# Side-chain requirements of an antibody Fv modelled against a BrnT family toxin

The target, a BrnT family toxin from the Microgenomates group, had the sequence: MGGLDQFWQKQLVSIMGFDWNEANQTKNYFKHAVSWQEVEEIFANQPLLILPDQQHSKNEIRYYALGRTNQNKQLLIVFTIRQNLIRVISARNQNKKERQTYAKI

The starting binder was an antibody Fv: VH: EVQLQQSGAELVKPGASVKLSCTASGFTFTSYFVHWVKQRPEKGLEWIGRISIGSGDTKYDPKFQDKATITADTSSNTAYLQLSSLTSEDTAVYYCAGRGIFGLLYWGQGTTLTVSS VL: DIQMTQSPASLSASVGETVTITCRASGNIYDNLAWYQQKQGKSPQLLVYNADGLLDGVPSRFSGSGSGTQYSLKINSLQPEDFGSYYCQHSYGDIVTFGGGTKLEIK

Modelled complex:
């Protein structure tokens, strides 16, 4: 179960690529030791849980994803959709509560 | 709209190698996933593997690990599938497909490979 | 290593009939299942994502269902353009696996 109802899934279904720029491509590596390549991996690996971030979605719908890299590093990714692309806002390792949620899917 | 254009049909001899191409257009993003899928005549779909165009990261179905090599040229938005030591079992249509979040969303038109002496 | 068993392998039906195609996974795939249609001579096309989501433009006579290890594609009131081959697919782990396919032919 992806954690989204069909309304939110329709907002995401046509999206294929990422919107990286200088600011967000390296930021999470220096802040959290998470590379942009690792972020892309979680969208290619299962399980993947995506939920709307209702607290931060007033002006632009935000989502968060719980997933894992090819090396089984468990990440939380906050992202939005801009011009039909995934725009990553932040990426970090999952905390204890998030790991517990991710382990149950 | 996203379009995937594949190279033309190939007729090759057993034992040779071939390199098929898949060029993406109709978008402005710098990183995405391209998958390769095999379909033999009157057979189903077999996943070969995929590549991240941006990072070059690859993953293969184990049964293709020693047969296929997937590469990319990010400057031309082109993915490649190289098949080595060709046999008649490699005669098939080969598709490339762009991965969306929930599945293989955009498909190329297919390239027919015929391995014949 | 998840195996997909798709049935039936072939199916004959008339325009206006309702058909169901099934796909069983050897382990839980957590609704990470897609359905593809391939018309003769054409590339596959995504129809259903996440077990039950319809891609835009897919007629509402198509519906996906299921959970855990058991999934189905139902086509109500078949139309001439619905004949072709259907494949389920999952992407659990780093491996993508297709079901064996179902060839849907006009009776």
């Amino acid at each position: 179960m992806g954690g989204l109802d069909q309304f939110w899934q329709k907002q995401l279904v046509s999206i294929m690529g990422f919107d990286w720029n200088e600011a967000n491509q390296t930021k999470n590596y220096f802040k959290h030791a998470v590379s942009w390549q690792e972020v892309e991996e979680i969208f290619a690996n299962q399980p993947l849980l995506i939920l709307p971030d209702q607290q931060h979605s007033k002006n632009e719908i935000r989502y968060y994803a719980l997933g894992r890299t090819n090396q089984n590093k468990q990440l939380l990714i906050v992202f939005t959709i801009r011009q039909n692309l995934i725009r990553v806002i932040s990426a970090r390792n999952q905390n204890k509560k998030e790991r517990q949620t991710y382990a149950k899917i | 709209e996203v379009q995937l254009q594949q190279s033309g049909a190939e007729l090759v001899k057993p034992g040779a190698s071939v390199k098929l191409s898949c060029t993406a257009s109709g978008f402005t993003f710098t990183s995405y996933f391209v998958h390769w899928v095999k379909q033999r005549p009157e057979k189903g779909l077999e996943w070969i593997g995929r590549i991240s165009i941006g990072s070059g990261d690859t993953k293969y179905d184990p049964k293709f690990q020693d047969k296929a090599t997937i590469t990319a040229d990010t400057s031309s938005n082109t993915a490649y599938l190289q098949l080595s030591s060709l046999t008649s079992e490699d005669t098939a249509v080969y598709y490339c497909a762009g991965r969306g979040i929930f599945g293989l969303l955009y498909w190329g038109q297919g390239t027919t490979l015929t391995v014949s002496s | 290593d998840i195996q997909m068993t798709q049935s039936p392998a072939s199916l004959s039906a008339s325009v206006g009939e309702t058909v169901t195609i099934t796909c069983r996974a050897s382990g839980n795939i957590y609704d990470n299942l897609a359905w593809y249609q391939q018309k003769q001579g054409k590339s596959p096309q995504l129809l259903v994502y996440n077990a039950d989501g319809l891609l835009d433009g897919v007629p509402s006579r198509f519906s996906g269902s299921g959970s855990g290890t058991q999934y189905s594609l139902k086509i109500n009131s078949l139309q001439p353009e619905d004949f072709g081959s259907y494949y389920c697919q999952h992407s659990y782990g780093d491996i993508v696996t297709f079901g064996g396919g179902t060839k849907l032919e006009i009776k």

Heavy- and light-chain residues carry the prefixes H: and L:, target residues carry none, and numbering is sequential along each chain. All structures and binding outcomes were computed, and none was measured.

The site comprised a helix bearing Q6, Q9, K10, L12 and V13, the following loop from S14 to W20, and a second helix bearing E40, E41, F43 and A44 that led into N45 and Q46. Each step mutated the best design so far, called the reference.

## The light-chain surface and CDR-H3

Step 1 made L:Y49→N at a framework tyrosine lying against Q9 and V13. The variant was predicted to bind far less tightly than the reference. It could not be placed reliably on the target, perhaps because a short amide cannot cover the helix as an aromatic ring does.

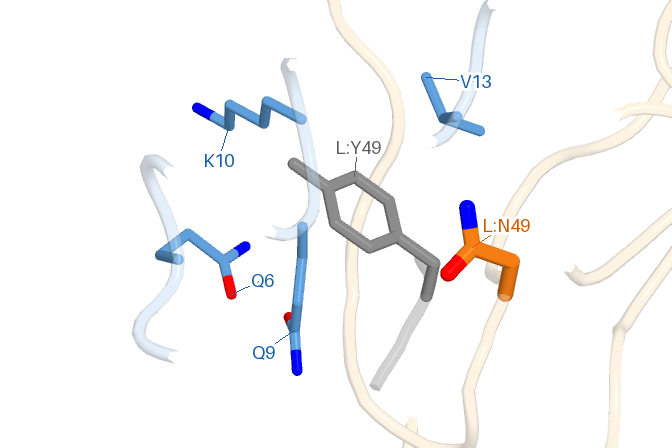
L:Y49→N beside Q6, Q9, K10 and V13, with the old side chain gray, the new one orange and target residues blue. These views use one predicted model apiece and draw its polar contacts as dashes; the text goes by what most predictions agree on, which may be fewer bonds.

Step 2, L:D31→N/L:D94→N, neutralized two aspartates, the first without a stable partner and the second grazing A44, N45 and N70. Modelled affinity hardly moved, and neither mutation was kept. L:N94 still grazed A44, and H:T30 gained a hydrogen bond to the F18 backbone. These peripheral charges apparently mattered little.

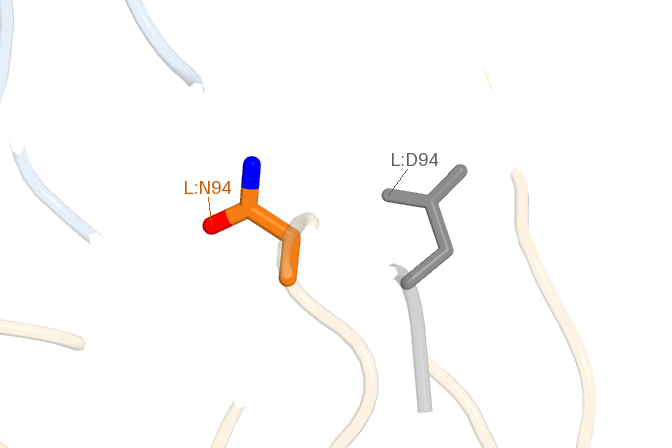
L:D94→N, with the old binder laid onto the new pose.

Step 3 combined H:I101→L/L:Y49→N. The CDR-H3 isoleucine had contacted L12, I15 and I86 and shared a backbone hydrogen bond with I15, while the tyrosine covered Q9 and V13. Predicted affinity fell, and the binding geometry became uncertain. Since L:Y49→N was damaging alone, the leucine could not be blamed.

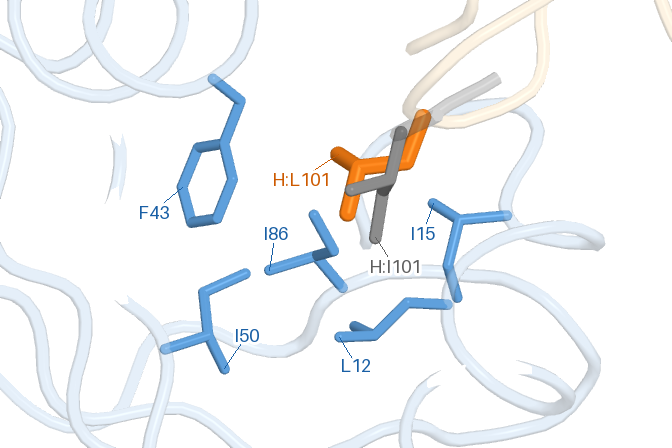
H:I101→L among L12, I15, F43, I50 and I86.

## CDR-H1 and the CDR3 loops

Step 4 introduced H:S31→N, where serine had hydrogen-bonded to E40 and, backbone to backbone, to F18. The mutation weakened predicted binding. No dependable pose emerged, which suggested that this close approach left little room for a larger side chain.

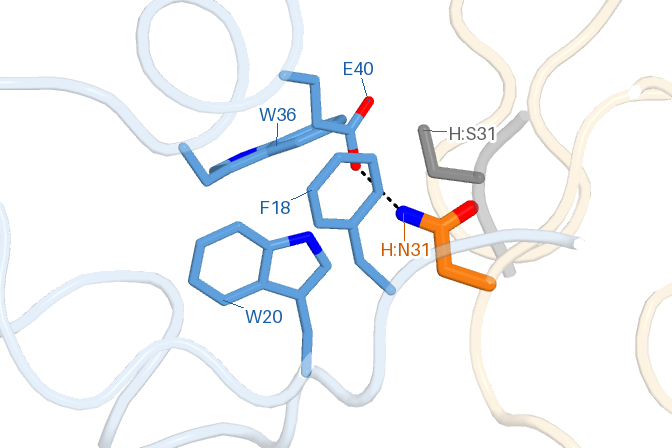
H:S31→N near F18, W20, W36 and E40.

Step 5, H:F33→L/L:G93→S, replaced a ring resting on E40 and A44 and a glycine skirting A44, N45, Q46 and R68. Weaker binding was computed, with no settled orientation. Lost aromatic surface or crowding at the glycine could each have been responsible.

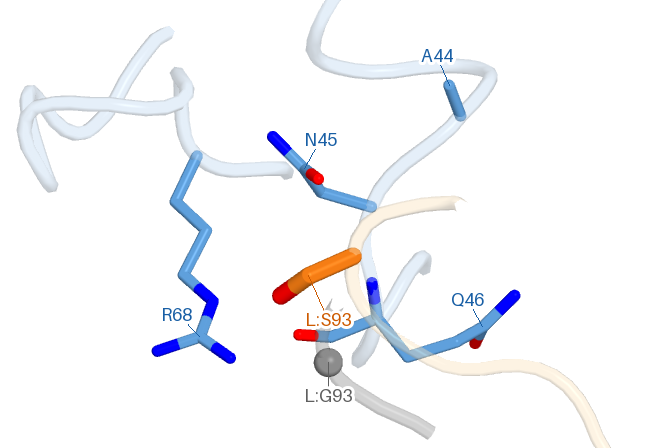
L:G93→S near A44, N45, Q46 and R68, with the variant laid onto the earlier pose.

In step 6, H:F102→L/L:S91→A altered a phenylalanine touching Q9, L12 and V13 and a serine at the edge of Q46. The variant was expected to bind less tightly than the reference. Its pose was unresolved; leucine may have spanned the helix poorly, although the lost hydroxyl could also have mattered.

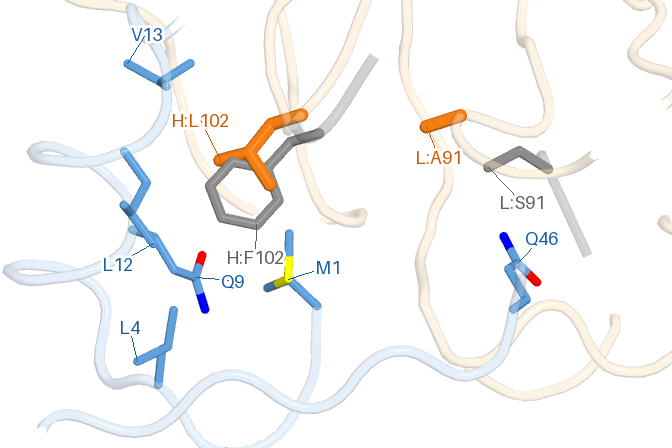
H:F102→L/L:S91→A with M1, L4, Q9, L12, V13 and Q46.

## CDR-L1 and CDR-L2

Step 7 made L:Y30→H at a tyrosine lying against the terminal I105. Predicted affinity stayed about level, so the tyrosine remained. Histidine preserved that contact and hydrogen-bonded to the K104 backbone, but such a bond at the rim may merely replace one to water.

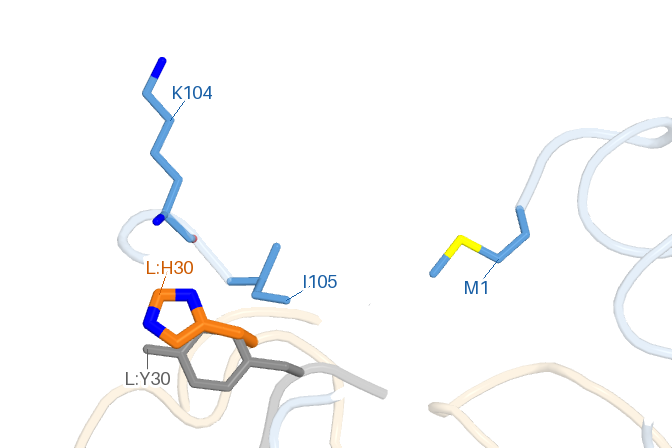
L:Y30→H beside M1, K104 and I105.

Step 8, L:N32→L/L:G53→V, changed an asparagine contacting Q46 and a glycine that scarcely reached Q6. Modelled affinity rose, and the variant became the reference. L:L32 met M1 as well as Q46, and L:V53 lay against Q6 and K10. H:R99 also gained hydrogen bonds to the F43 and A44 backbones. Added nonpolar surface plausibly improved the fit, though neither mutation could be credited alone.

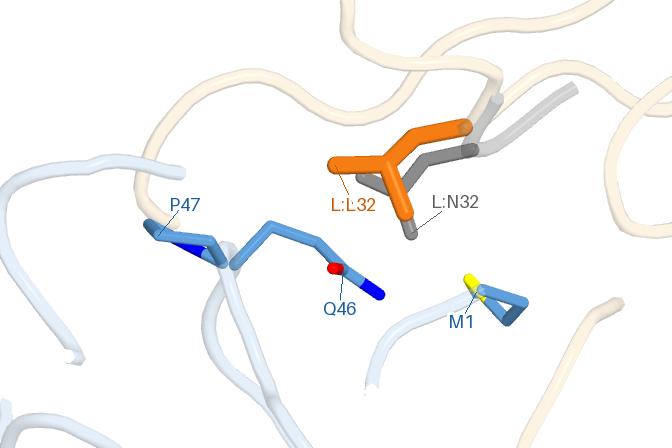
L:N32→L with M1, Q46 and P47.

## CDR-H3 and its surroundings

Step 9, H:R99→G/L:L32→N, removed the arginine bonded to F43 and A44 and reverted the leucine touching M1 and Q46. The pair greatly weakened predicted binding and left no reliable pose. Because the starting design had accommodated L:N32, suspicion fell mainly on glycine, which lacks arginine's side-chain donors and could loosen the loop.

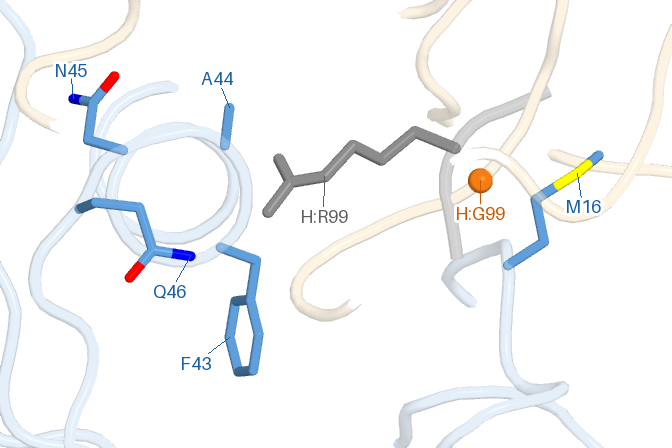
H:R99→G near M16, F43, A44, N45 and Q46, with the variant laid onto the earlier pose.

Step 10, H:R99→L/H:I101→R, replaced the same arginine and the isoleucine seated against L12 and I15. Much weaker binding was computed, without a trustworthy placement. Leucine could not reproduce arginine's hydrogen bonds, and a charge probably suited the isoleucine's hydrophobic site poorly, but these costs were not separated.

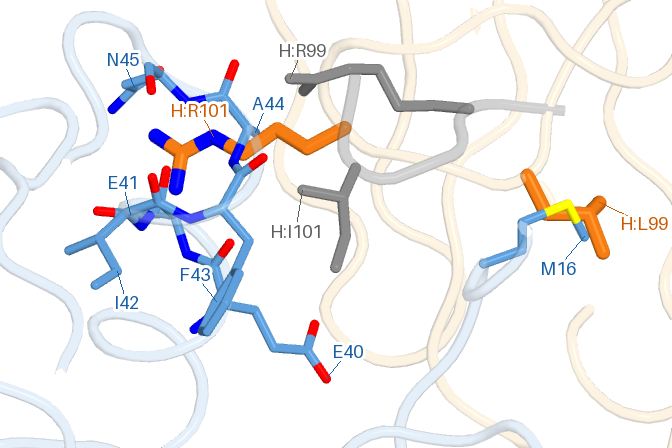
H:R99→L/H:I101→R with M16 and E40 through N45, the variant laid onto the earlier pose.

Step 11 applied H:F29→K/L:L55→I to a ring covering M16, G17 and L85 and a leucine touching V13. The variant was predicted to bind about as well as the reference and was not retained. Lysine found no lasting partner, and isoleucine only brushed V13. H:F27 gained contact with M16, possibly compensating in part.

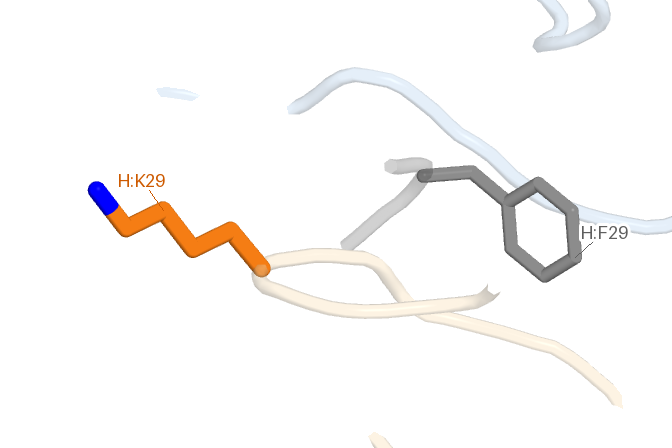
H:F29→K, with the old binder laid onto the new pose.

Step 12 introduced L:Y49→E at the tyrosine over Q9 and V13. Modelled affinity moved sharply downward, and the pose became indeterminate. As with asparagine, loss of the ring was a likely cause, and a carboxylate would be a poor neighbour for V13.

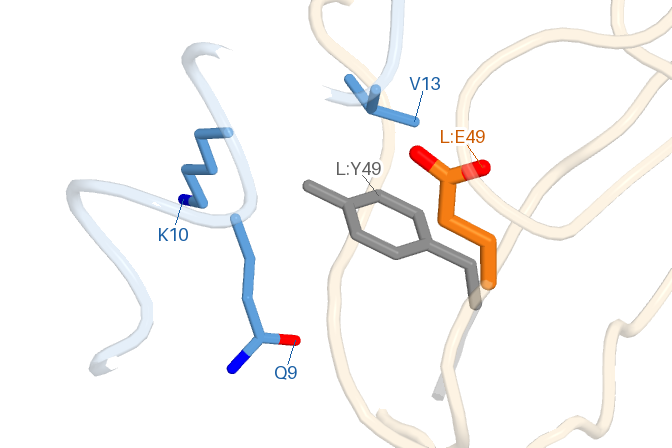
L:Y49→E near Q9, K10 and V13, with the variant laid onto the earlier pose.

## The faces of the two helices

Step 13 made H:S52→I in CDR-H2, where serine had hydrogen-bonded to E40. Predicted affinity rose greatly, establishing a new reference. Isoleucine lay across E40, E41 and A44, while H:F33 shifted from E40 to F43. Although acidic, this helix offers glutamate methylenes and an alanine methyl group, and covering them probably outweighed the lost bond.

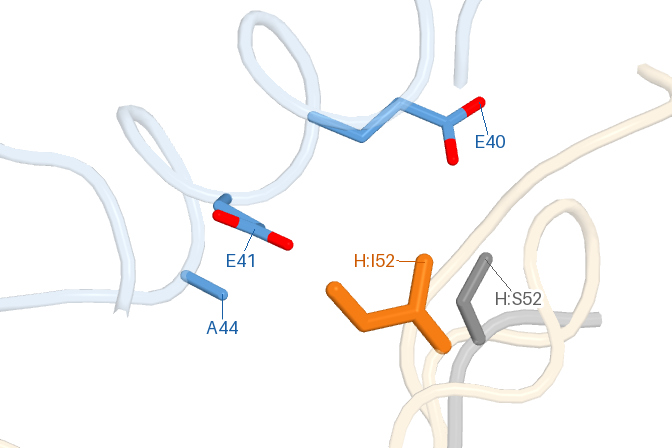
H:S52→I against E40, E41 and A44.

Step 14, H:F102→Y/L:I95→P, changed the ring on Q9, L12 and V13 and a CDR-L3 residue with no persistent contact. The pair strengthened predicted binding and was carried forward. Tyrosine kept the same partners, and proline stayed off the target. Elsewhere, H:R50 and H:K59 bonded to N45 and L:Y92 reached I105, while L:L32 and L:G93 lost interactions with Q46. Proline may have reshaped its loop, but its contribution was not isolated.

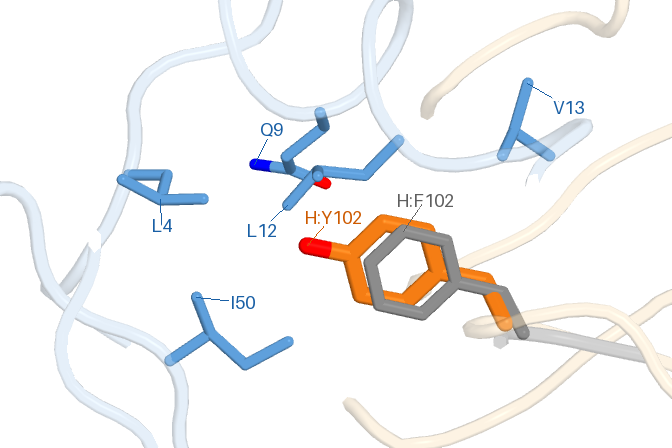
H:F102→Y with L4, Q9, L12, V13 and I50.

## The S14–W20 loop and adjoining helix

Step 15, H:T30→S/H:G100→A, altered a threonine bonded to the F18 backbone and a glycine in marginal contact with V13, I15 and M16. Weaker binding was computed. Serine only grazed F18, and alanine met S14, while H:I52 lost E41 and A44 and H:R50 lost N45. A local change may thus have displaced CDR-H2.

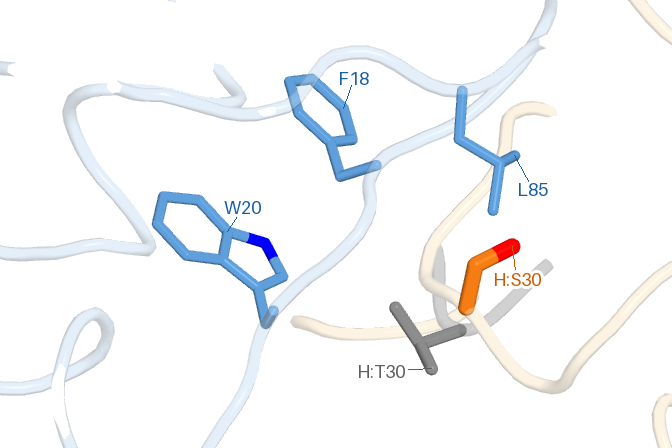
H:T30→S near F18, W20 and L85.

Step 16 made H:T30→S alone, again replacing the threonine bonded to F18. This variant was expected to bind about as well as the reference, which stood. Serine held no consistent contact, so that bond appeared dispensable, implicating H:G100→A in the preceding loss.

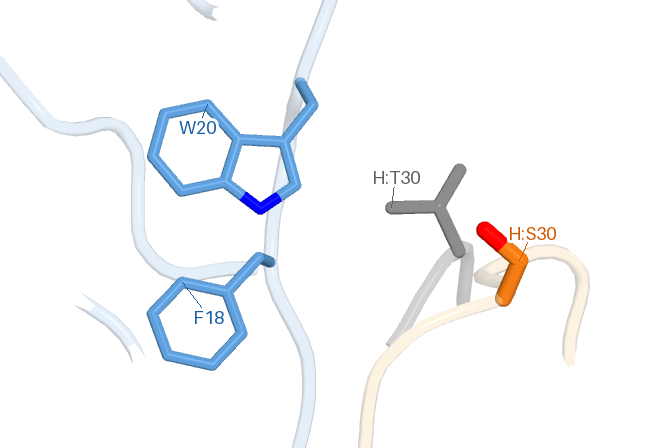
H:T30→S beside F18 and W20.

Step 17, L:Y49→D/L:S91→G, replaced the tyrosine on Q9 and V13 and a serine bordering Q46 and P47. Predicted affinity declined. Aspartate retained only V13, and the glycine backbone bonded to Q46, while H:I101 lost I15 and H:Y102 lost Q9. The missing ring may have supported CDR-H3, consistent with the earlier L:Y49 variants.

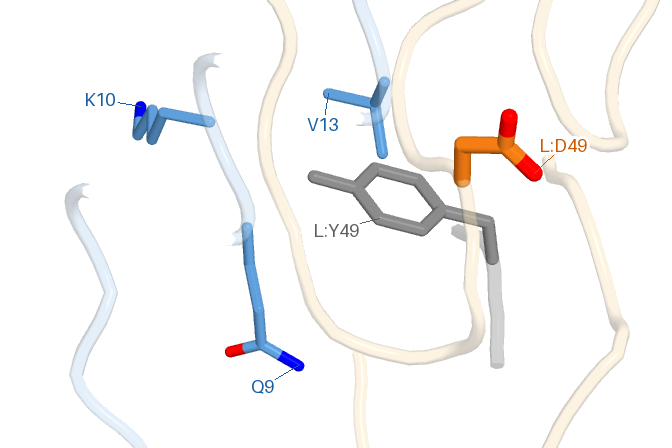
L:Y49→D with Q9, K10 and V13.

Step 18, H:G100→M/L:V53→S, changed the glycine skirting V13, I15 and M16 and the valine against Q6 and K10. Modelled affinity fell steeply. Methionine contacted I15 through F18 and F43, and serine bonded to Q9, but H:F29 lost M16 and G17 and H:R50 lost N45. The added bulk may have wedged the interface out of register, although losing the valine could also have contributed.

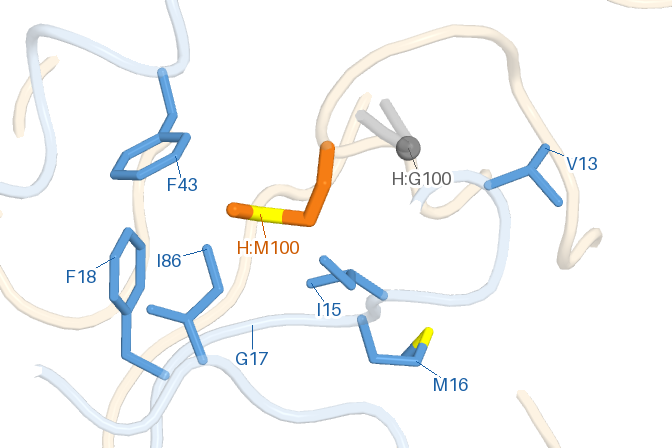
H:G100→M among V13, I15, M16, G17, F18, F43 and I86.

## The interface as a whole

The best design, from step 14, carried H:S52→I/H:F102→Y/L:N32→L/L:G53→V/L:I95→P. It had a confidently modelled interface and was predicted to bind far more tightly than the start.

Its sequence was: VH: EVQLQQSGAELVKPGASVKLSCTASGFTFTSYFVHWVKQRPEKGLEWIGRIIIGSGDTKYDPKFQDKATITADTSSNTAYLQLSSLTSEDTAVYYCAGRGIYGLLYWGQGTTLTVSS VL: DIQMTQSPASLSASVGETVTITCRASGNIYDLLAWYQQKQGKSPQLLVYNADVLLDGVPSRFSGSGSGTQYSLKINSLQPEDFGSYYCQHSYGDPVTFGGGTKLEIK

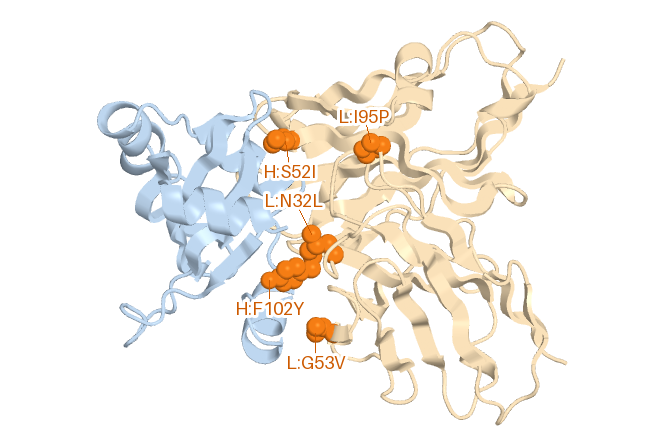
The final complex, with the target pale blue, the binder pale orange and side chains differing from the start as orange spheres.

The predictions favored nonpolar coverage of both helices. The clearest evidence supported a branched aliphatic residue, H:I52, over E40, E41 and A44, and an aromatic one, L:Y49, over Q9 and V13. Paired mutations gave less direct support to the rings of H:F33 and H:Y102 and to hydrophobic H:I101 and L:V53. They also favored keeping H:R99, L:L32 and L:P95, although these were not among the final direct contacts.

Along the target's loop, the models favored small residues, H:S31 and probably H:G100, with backbone hydrogen bonds from H:S31 to F18 and from H:I101 to I15. H:F29, H:T30 and L:Y30 tolerated the replacements tried. The predictions argued against short polar or acidic substitutes for L:Y49, added bulk beside the loop and, less certainly, a charge in place of H:I101. New contacts alone did not ensure better predicted binding, particularly when established ones were lost elsewhere.